The target was a LytTR family transcriptional regulator DNA-binding domain-containing protein from Paenibacillus.

Target sequence: MLTVSKDVDGKCGKVDLPIQDILYMSYDRWKERVIIHTFHGVFYQVGTLKFWETLLNNSGCNFLNVDRSNSINMEKVVLMNSVFRVAYFSHDISKDSPKCQIAIRRYEEVAQTLNFFNPNIVFVT

Starting minibinder sequence: MSSFKYKNREEAFREIEKEVEELKRILGPSSRLVKEVERIVRRYKDKNPNIAIMFLRSSLVEALQ

Computed backbone of the complex, before any changes:
Amino acid sequence: MLTVSKDVDGKCGKVDLPIQDILYMSYDRWKERVIIHTFHGVFYQVGTLKFWETLLNNSGCNFLNVDRSNSINMEKVVLMNSVFRVAYFSHDISKDSPKCQIAIRRYEEVAQTLNFFNPNIVFVT
Amino acid sequence: MSSFKYKNREEAFREIEKEVEELKRILGPSSRLVKEVERIVRRYKDKNPNIAIMFLRSSLVEALQ
């Protein structure tokens, strides 16, 4: 379980979140927060992306840094779209589906790491 | 945009072609991105049309951003 904020400023209180629900984490420079992305919405933490990636990886998770502002839970990836360099976390994809952008310069490295980690991921090249 | 499930090969191929035409309408028929999507769809549509459909759906979502 991880305690996260419902909103940027903590005014709506906390949620205790199973760490297995985390799809990816992003950093919002304007809000100065780590954003925790789940199928049930987004939540907030103070600190750095690096700190939370490190903490969660030392707590049994498998997060991978995929660009400057994103860390992806490798266990949750379902599809890698190579044309748009985006990871999706469900088979039933719509405009509201969570997705994580991957840096152009890192895409091949990230795709190779993800394929080694979970060969069941749908890689479309 | 809702998901599509493959019912039979002929229906899957018709849906793929309709959605490729939609992608061309969004991005333009000469788009490099459309050409890349078409290449990948052709690669998968015969051997695993469900993969082609899932990829095409994700591409349509991205194109509408």
């Amino acid at each position: 379980m991880l305690t996260v904020s419902k909103d940027v400023d903590g005014k709506c209180g906390k949620v205790d979140l199973p760490i297995q629900d985390i799809l990816y984490m992003s950093y919002d420079r304007w809000k100065e927060r780590v954003i925790i992305h789940t199928f049930h919405g987004v939540f907030y933490q103070v600190g750095t992306l690096k700190f939370w990636e490190t903490l969660l990886n030392n707590s049994g998770c498998n997060f991978l840094n995929v660009d400057r502002s994103n860390s992806i839970n490798m266990e949750k990836v379902v599809l890698m779209n190579s044309v748009f360099r985006v990871a999706y976390f469900s088979h039933d994809i719509s405009k509201d589906s969570p997705k994580c952008q991957i840096a152009i310069r890192r895409y091949e490295e990230v795709a190779q790491t993800l394929n080694f980690f979970n060969p069941n991921i749908v890689f479309v090249t | 945009m809702s998901s599509f499930k493959y019912k039979n090969r002929e229906e899957a191929f018709r849906e793929i072609e309709k959605e490729v035409e939609e992608l061309k309408r969004i991005l333009g028929p000469s788009s490099r991105l459309v050409k890349e999507v078409e290449r990948i769809v052709r690669r998968y549509k015969d051997k695993n049309p469900n993969i082609a459909i899932m990829f095409l759906r994700s591409s349509l979502v991205e194109a509408l951003q």

All structures and binding changes here were computed predictions, not measurements.

The first mutant, R57Q/Q65D, changed the binder's R57 in helix 3, which had no stable contact, and its terminal Q65, which grazed target K99. The predicted consequence for complex formation was a loss. D65 formed a salt bridge with K99, Q57 brushed target H91 and I93, and binder Y44 gained a hydrogen bond to the target's F123 backbone. These contacts did not explain the loss, and the starting design remained the parent.

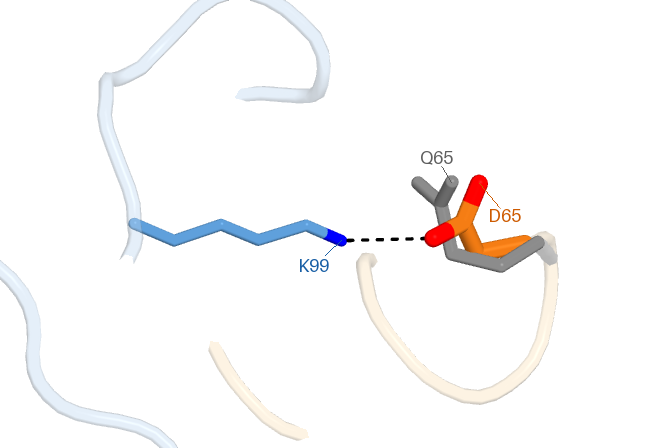
Q65D beside target K99, with the old side chain gray, the new one orange and target residues blue. Here and below, any dashes link polar atoms that lie close in one sampled model; the text counts only contacts that most of the models share.

M1N replaced the binder's first residue, a loop methionine without a lasting partner. Its predicted association was favored over the parent's, so it became the new parent. N1 rested against target S90, binder Y44 bonded to the target's F123 backbone, and binder M54 left target L79. The added contacts may have helped, although that same bond had not rescued the previous mutant.

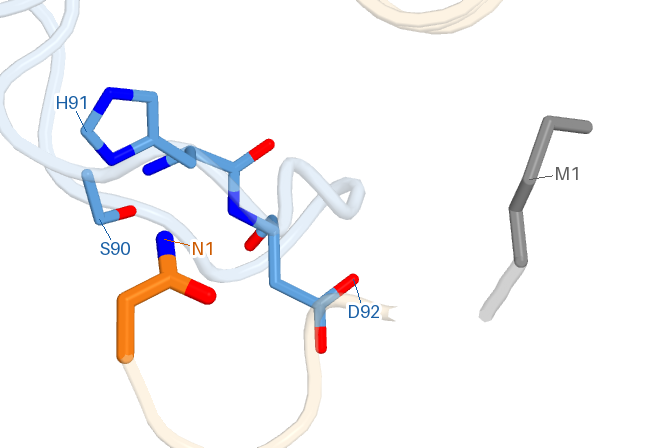
M1N near target S90, H91 and D92, with the old binder superposed on the new pose.

E36P changed a helix 2 glutamate that lay against target V83. Predicted affinity declined, and the parent stayed. P36 only grazed V83, and although binder L33 reached that valine, binder V37 and Y44 lost their packing on target V83 and V124, respectively. Proline lacks the backbone hydrogen a helix uses, so it probably distorted this stretch.

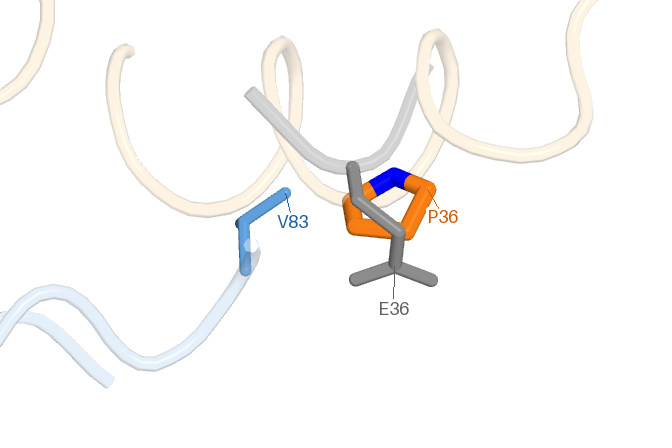
E36P beside target V83.

F4L altered a binder loop residue that leaned on target H91 and D92. Here the mutation kept predicted binding steady and was not retained. L4 made no persistent contact, while binder M54 regained target L79, so the aromatic ring seemed dispensable.

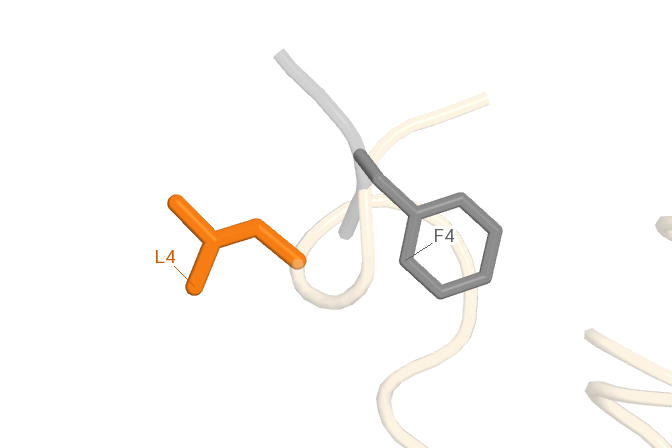
F4L, with the old binder superposed on the new pose and no target residue near enough to draw.

E36R/Y44F/S59A spanned helices 2 and 3. Binder E36 had touched target V83, Y44 had contacted target V124 and bonded to the F123 backbone, and S59 had bonded to target N81 while touching F84. This mutant was expected to fall far short of the parent and was dropped. It could not be placed reliably. Removing two hydrogen-bonding hydroxyls was a plausible cost, but so was reversing the charge at position 36.

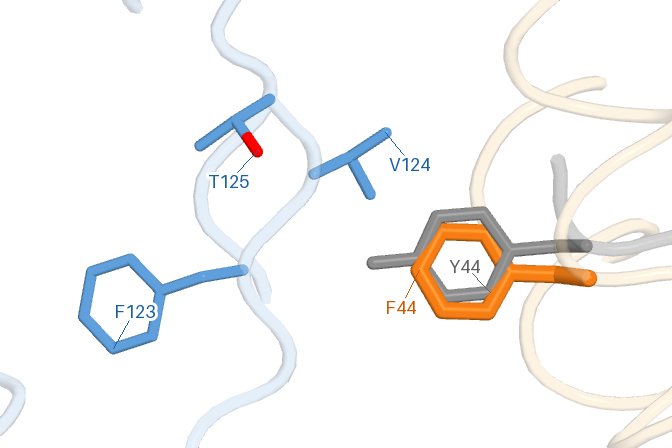
Y44F with target F123, V124 and T125.

R57M/S58G/V61I lay within helix 3, where R57 grazed target I93, S58 bonded to target N81 and touched Y88 and I93, and V61 met target S94 and K95. With these mutations, predicted binding went down sharply, and the parent stayed. No trustworthy pose emerged. Glycine removes the serine hydroxyl and tends to loosen helices, though its share of the loss was not isolated.

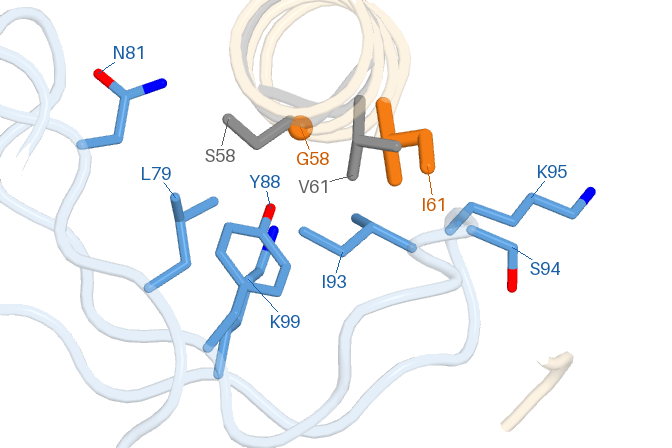
V61I and S58G, overlaid on the parent's pose, near target N81, Y88, I93, S94 and K95.

L33E/I51R put charges in place of helix 2's L33, which touched target F84, and helix 3's I51, which touched target V122. The computed effect on complex formation was a gain, and both were carried forward. E33 lay against target V83 and F84, and R51 still met V122, suggesting that their carbon stems could supply the packing. Elsewhere, binder M54 and V61 gained target L79 and I93, respectively. Against that, binder R32 approached the like charge of target R85, F4 left target H91, and R43 lost its bond to target T125. Neither mutation could be credited alone.

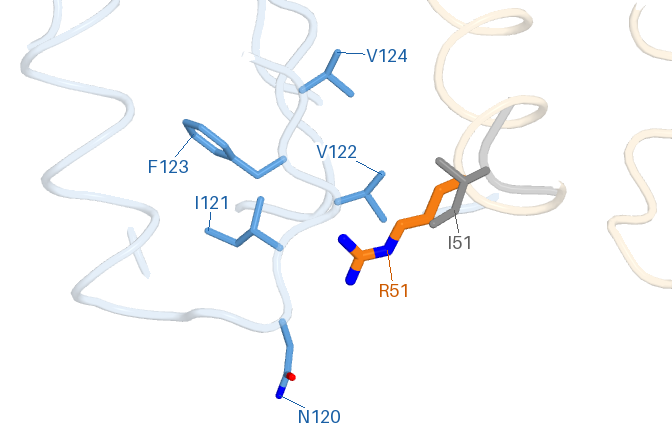
I51R beside target residues N120 through V124.

E36F/R43P/S58Y changed helix 2's E36, which rested on target V83, and R43, which skimmed target T125, along with helix 3's S58, the partner of target N81, Y88 and I93. Predicted association was strongly disfavored, so the mutant was discarded. Its pose was too uncertain to read. Proline may have disrupted the helix, or tyrosine may have overfilled the space that suited serine.

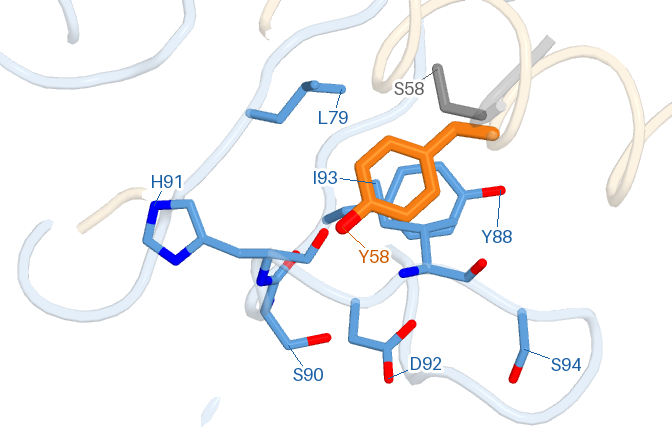
S58Y, overlaid on the parent's pose, near target L79, Y88, H91 and I93.

S3G/M54F/S59A changed the binder's contact-free loop residue S3 and two helix 3 residues: M54, which met target L79, H91 and V122, and S59, which engaged target N81 and F84. Modelled affinity declined steeply, and the parent stayed. F54 kept methionine's partners and added target V78 and I93, while G3 brushed H91. A59 still touched F84 but could not bond to N81, a likely cost that broader packing apparently did not repay.

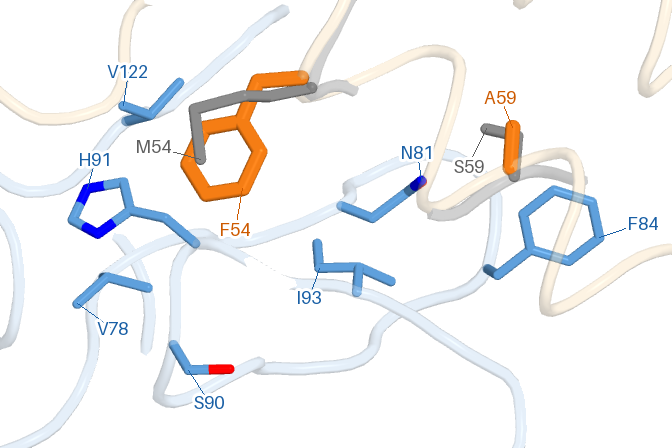
M54F and S59A among target V78, N81, F84, H91, I93 and V122.

E62R changed a helix 3 glutamate that packed against target F84, V86 and K99, with a hydrogen bond to Y88 and a salt bridge to K99. Here one mutation lowered predicted binding greatly and was rejected. There was no dependable pose, but arginine presumably turned attraction to the lysine into repulsion and gave up the acceptor for the tyrosine hydroxyl.

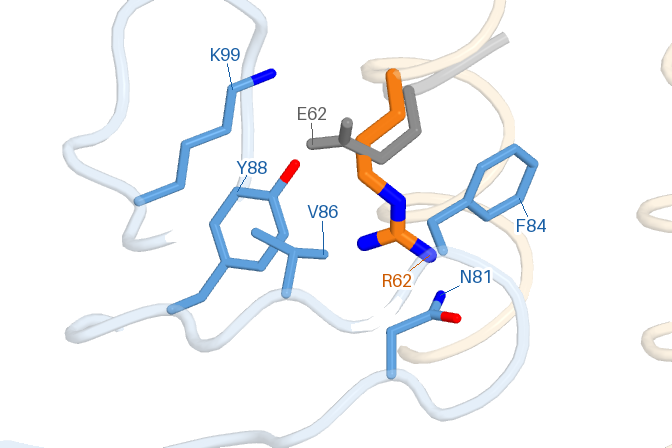
E62R, overlaid on the parent's pose, near target N81, F84, V86, Y88 and K99.

Y44N/A52V/M54F replaced helix 2's Y44, which engaged target F123 and V124, and helix 3's A52, which had no steady partner, and M54, which met target L79, H91 and V122. This mutant was expected to surpass the parent and took its place. N44 kept V124 and bonded to the target's T125 backbone, as did binder R43. F54 touched L79 and H91, V52 stayed unengaged, and binder F55 gained a backbone hydrogen bond with target N81. The new bonds may have driven the gain. Phenylalanine at 54 was evidently tolerable, which strengthened the suspicion about S59A.

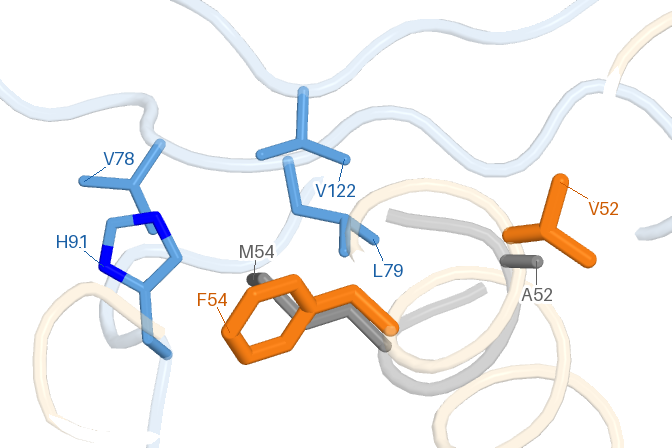
M54F and A52V with target V78, L79, H91 and V122.

F55Y added a hydroxyl to a helix 3 ring nestled against target N81, V83 and V124. With that change, predicted binding went down, so phenylalanine stayed. Y55 lost V83 and the backbone bond with N81, and binder R51 lost a bond to the target's I121 backbone, although F54 gained target V78 and I93. Accommodating the hydroxyl probably shifted the fit.

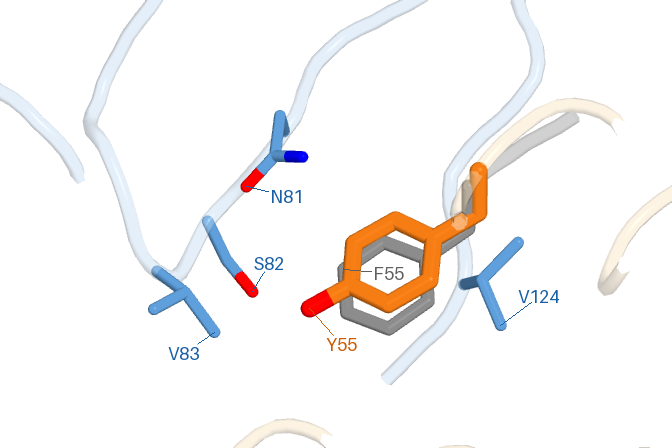
F55Y with target N81, S82, V83 and V124.

S3G/F4L/K7L changed three binder loop residues, none in regular contact in this parent. The predicted consequence for complex formation was no real difference, and the parent stayed. The replacements also found no partners, which likely explained the indifference.

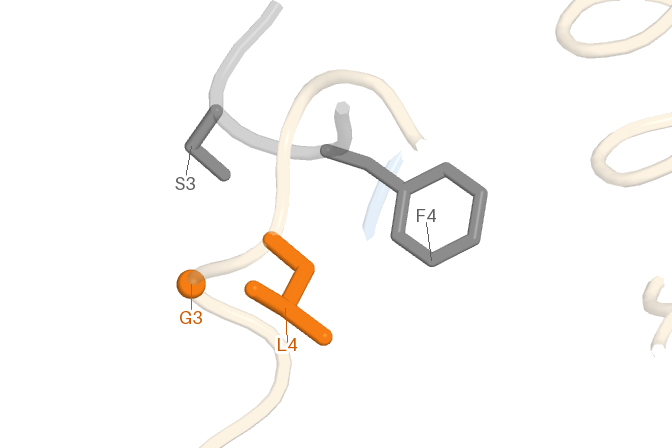
S3G and F4L, with the old binder superposed on the new pose and no target residue within drawing range.

S3G/K35L/I53V changed positions in the binder's loop, helix 2 and helix 3, all without stable target contacts. Predicted association was on par with the parent, which was kept. The new side chains remained unengaged. Binder F55 lost its backbone bond with target N81, suggesting that this bond alone was not decisive.

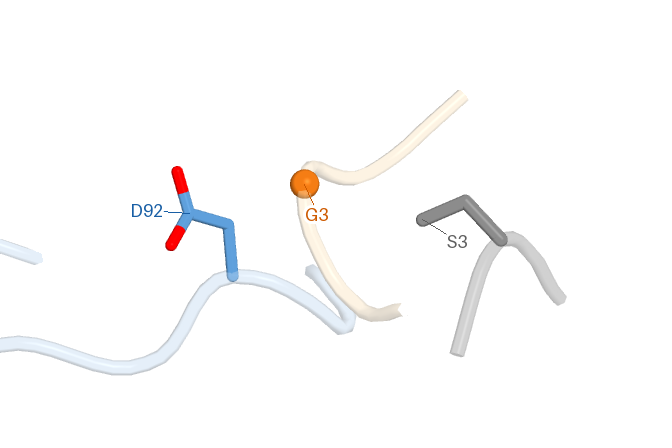
S3G near target D92, with the old binder superposed on the new pose.

S3G/F4L changed just two of those unengaged loop residues. Computed affinity showed no clear departure from the parent, which again stayed. Neither replacement settled on the target, and a new contact between binder R51 and target V124 apparently added little.

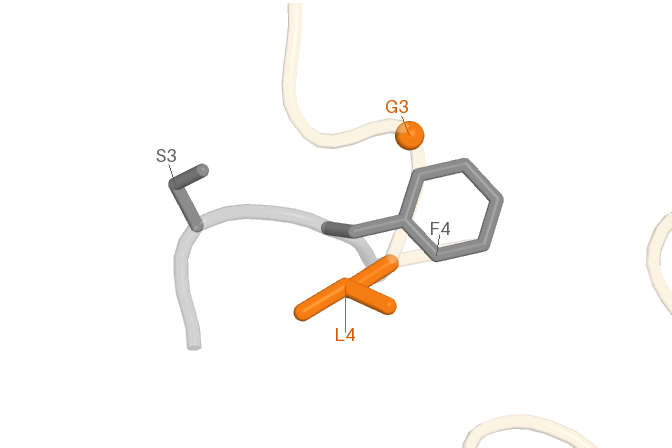
S3G and F4L, with the old binder overlaid on the new pose and no target residue close enough to show.

I40N/R43V altered helix 2, where I40 lay against target V124 and T125 and R43 bonded to the T125 backbone. Here the pair lowered predicted binding and was not kept. N40 retained both partners and bonded to T125 itself, but V43 lost contact, and binder R51 lost its bond to target I121. The new bond perhaps could not offset those losses and a less hydrophobic residue at 40.

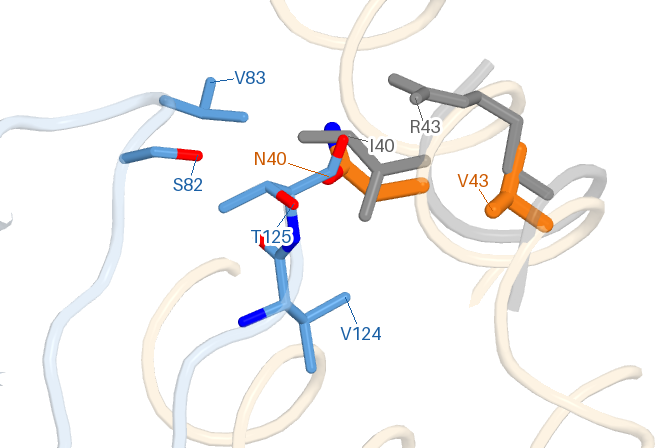
I40N and R43V with target S82, V83, V124 and T125.

The best design overall carried M1N/L33E/Y44N/I51R/A52V/M54F. It was predicted to bind far better than the start, with a confidently modelled interface.

Final sequence: NSSFKYKNREEAFREIEKEVEELKRILGPSSREVKEVERIVRRNKDKNPNRVIFFLRSSLVEALQ

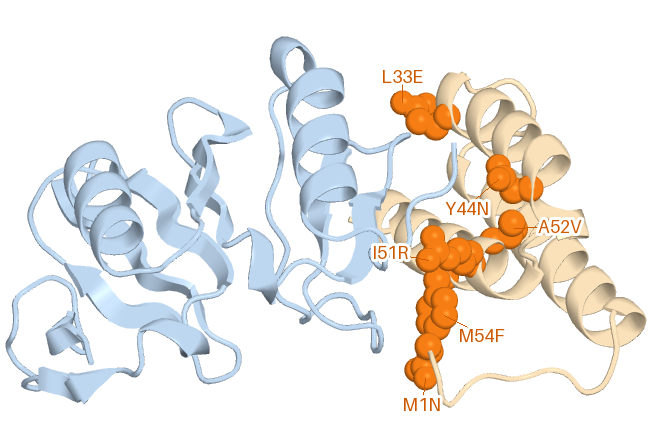
The whole final complex, with the target pale blue, the binder pale orange and side chains differing from the start as orange spheres.

So what did this target want? On binder helix 3, the predictions favored an acidic E62 facing target K99 and Y88, and an unsubstituted F55 ring against target N81, V83 and V124, both supported by single mutations. Combined mutations pointed less directly to small hydrogen-bonding serines at 58 and 59 for target N81. Position 54 accepted methionine or phenylalanine against target L79 and H91.

On helix 2, the favored design kept hydrophobic V37 and I40 against target V83 and V124, with hydrogen-bond donors at 43 and 44 for the target's T125 backbone. Binder positions 33 and 51 accepted charged side chains that could still pack, and the opening loop mattered little beyond position 1. The predictions argued against a positive charge at 62, tyrosine at 55, proline in helix 2, and combinations that removed the serine at 58 or 59.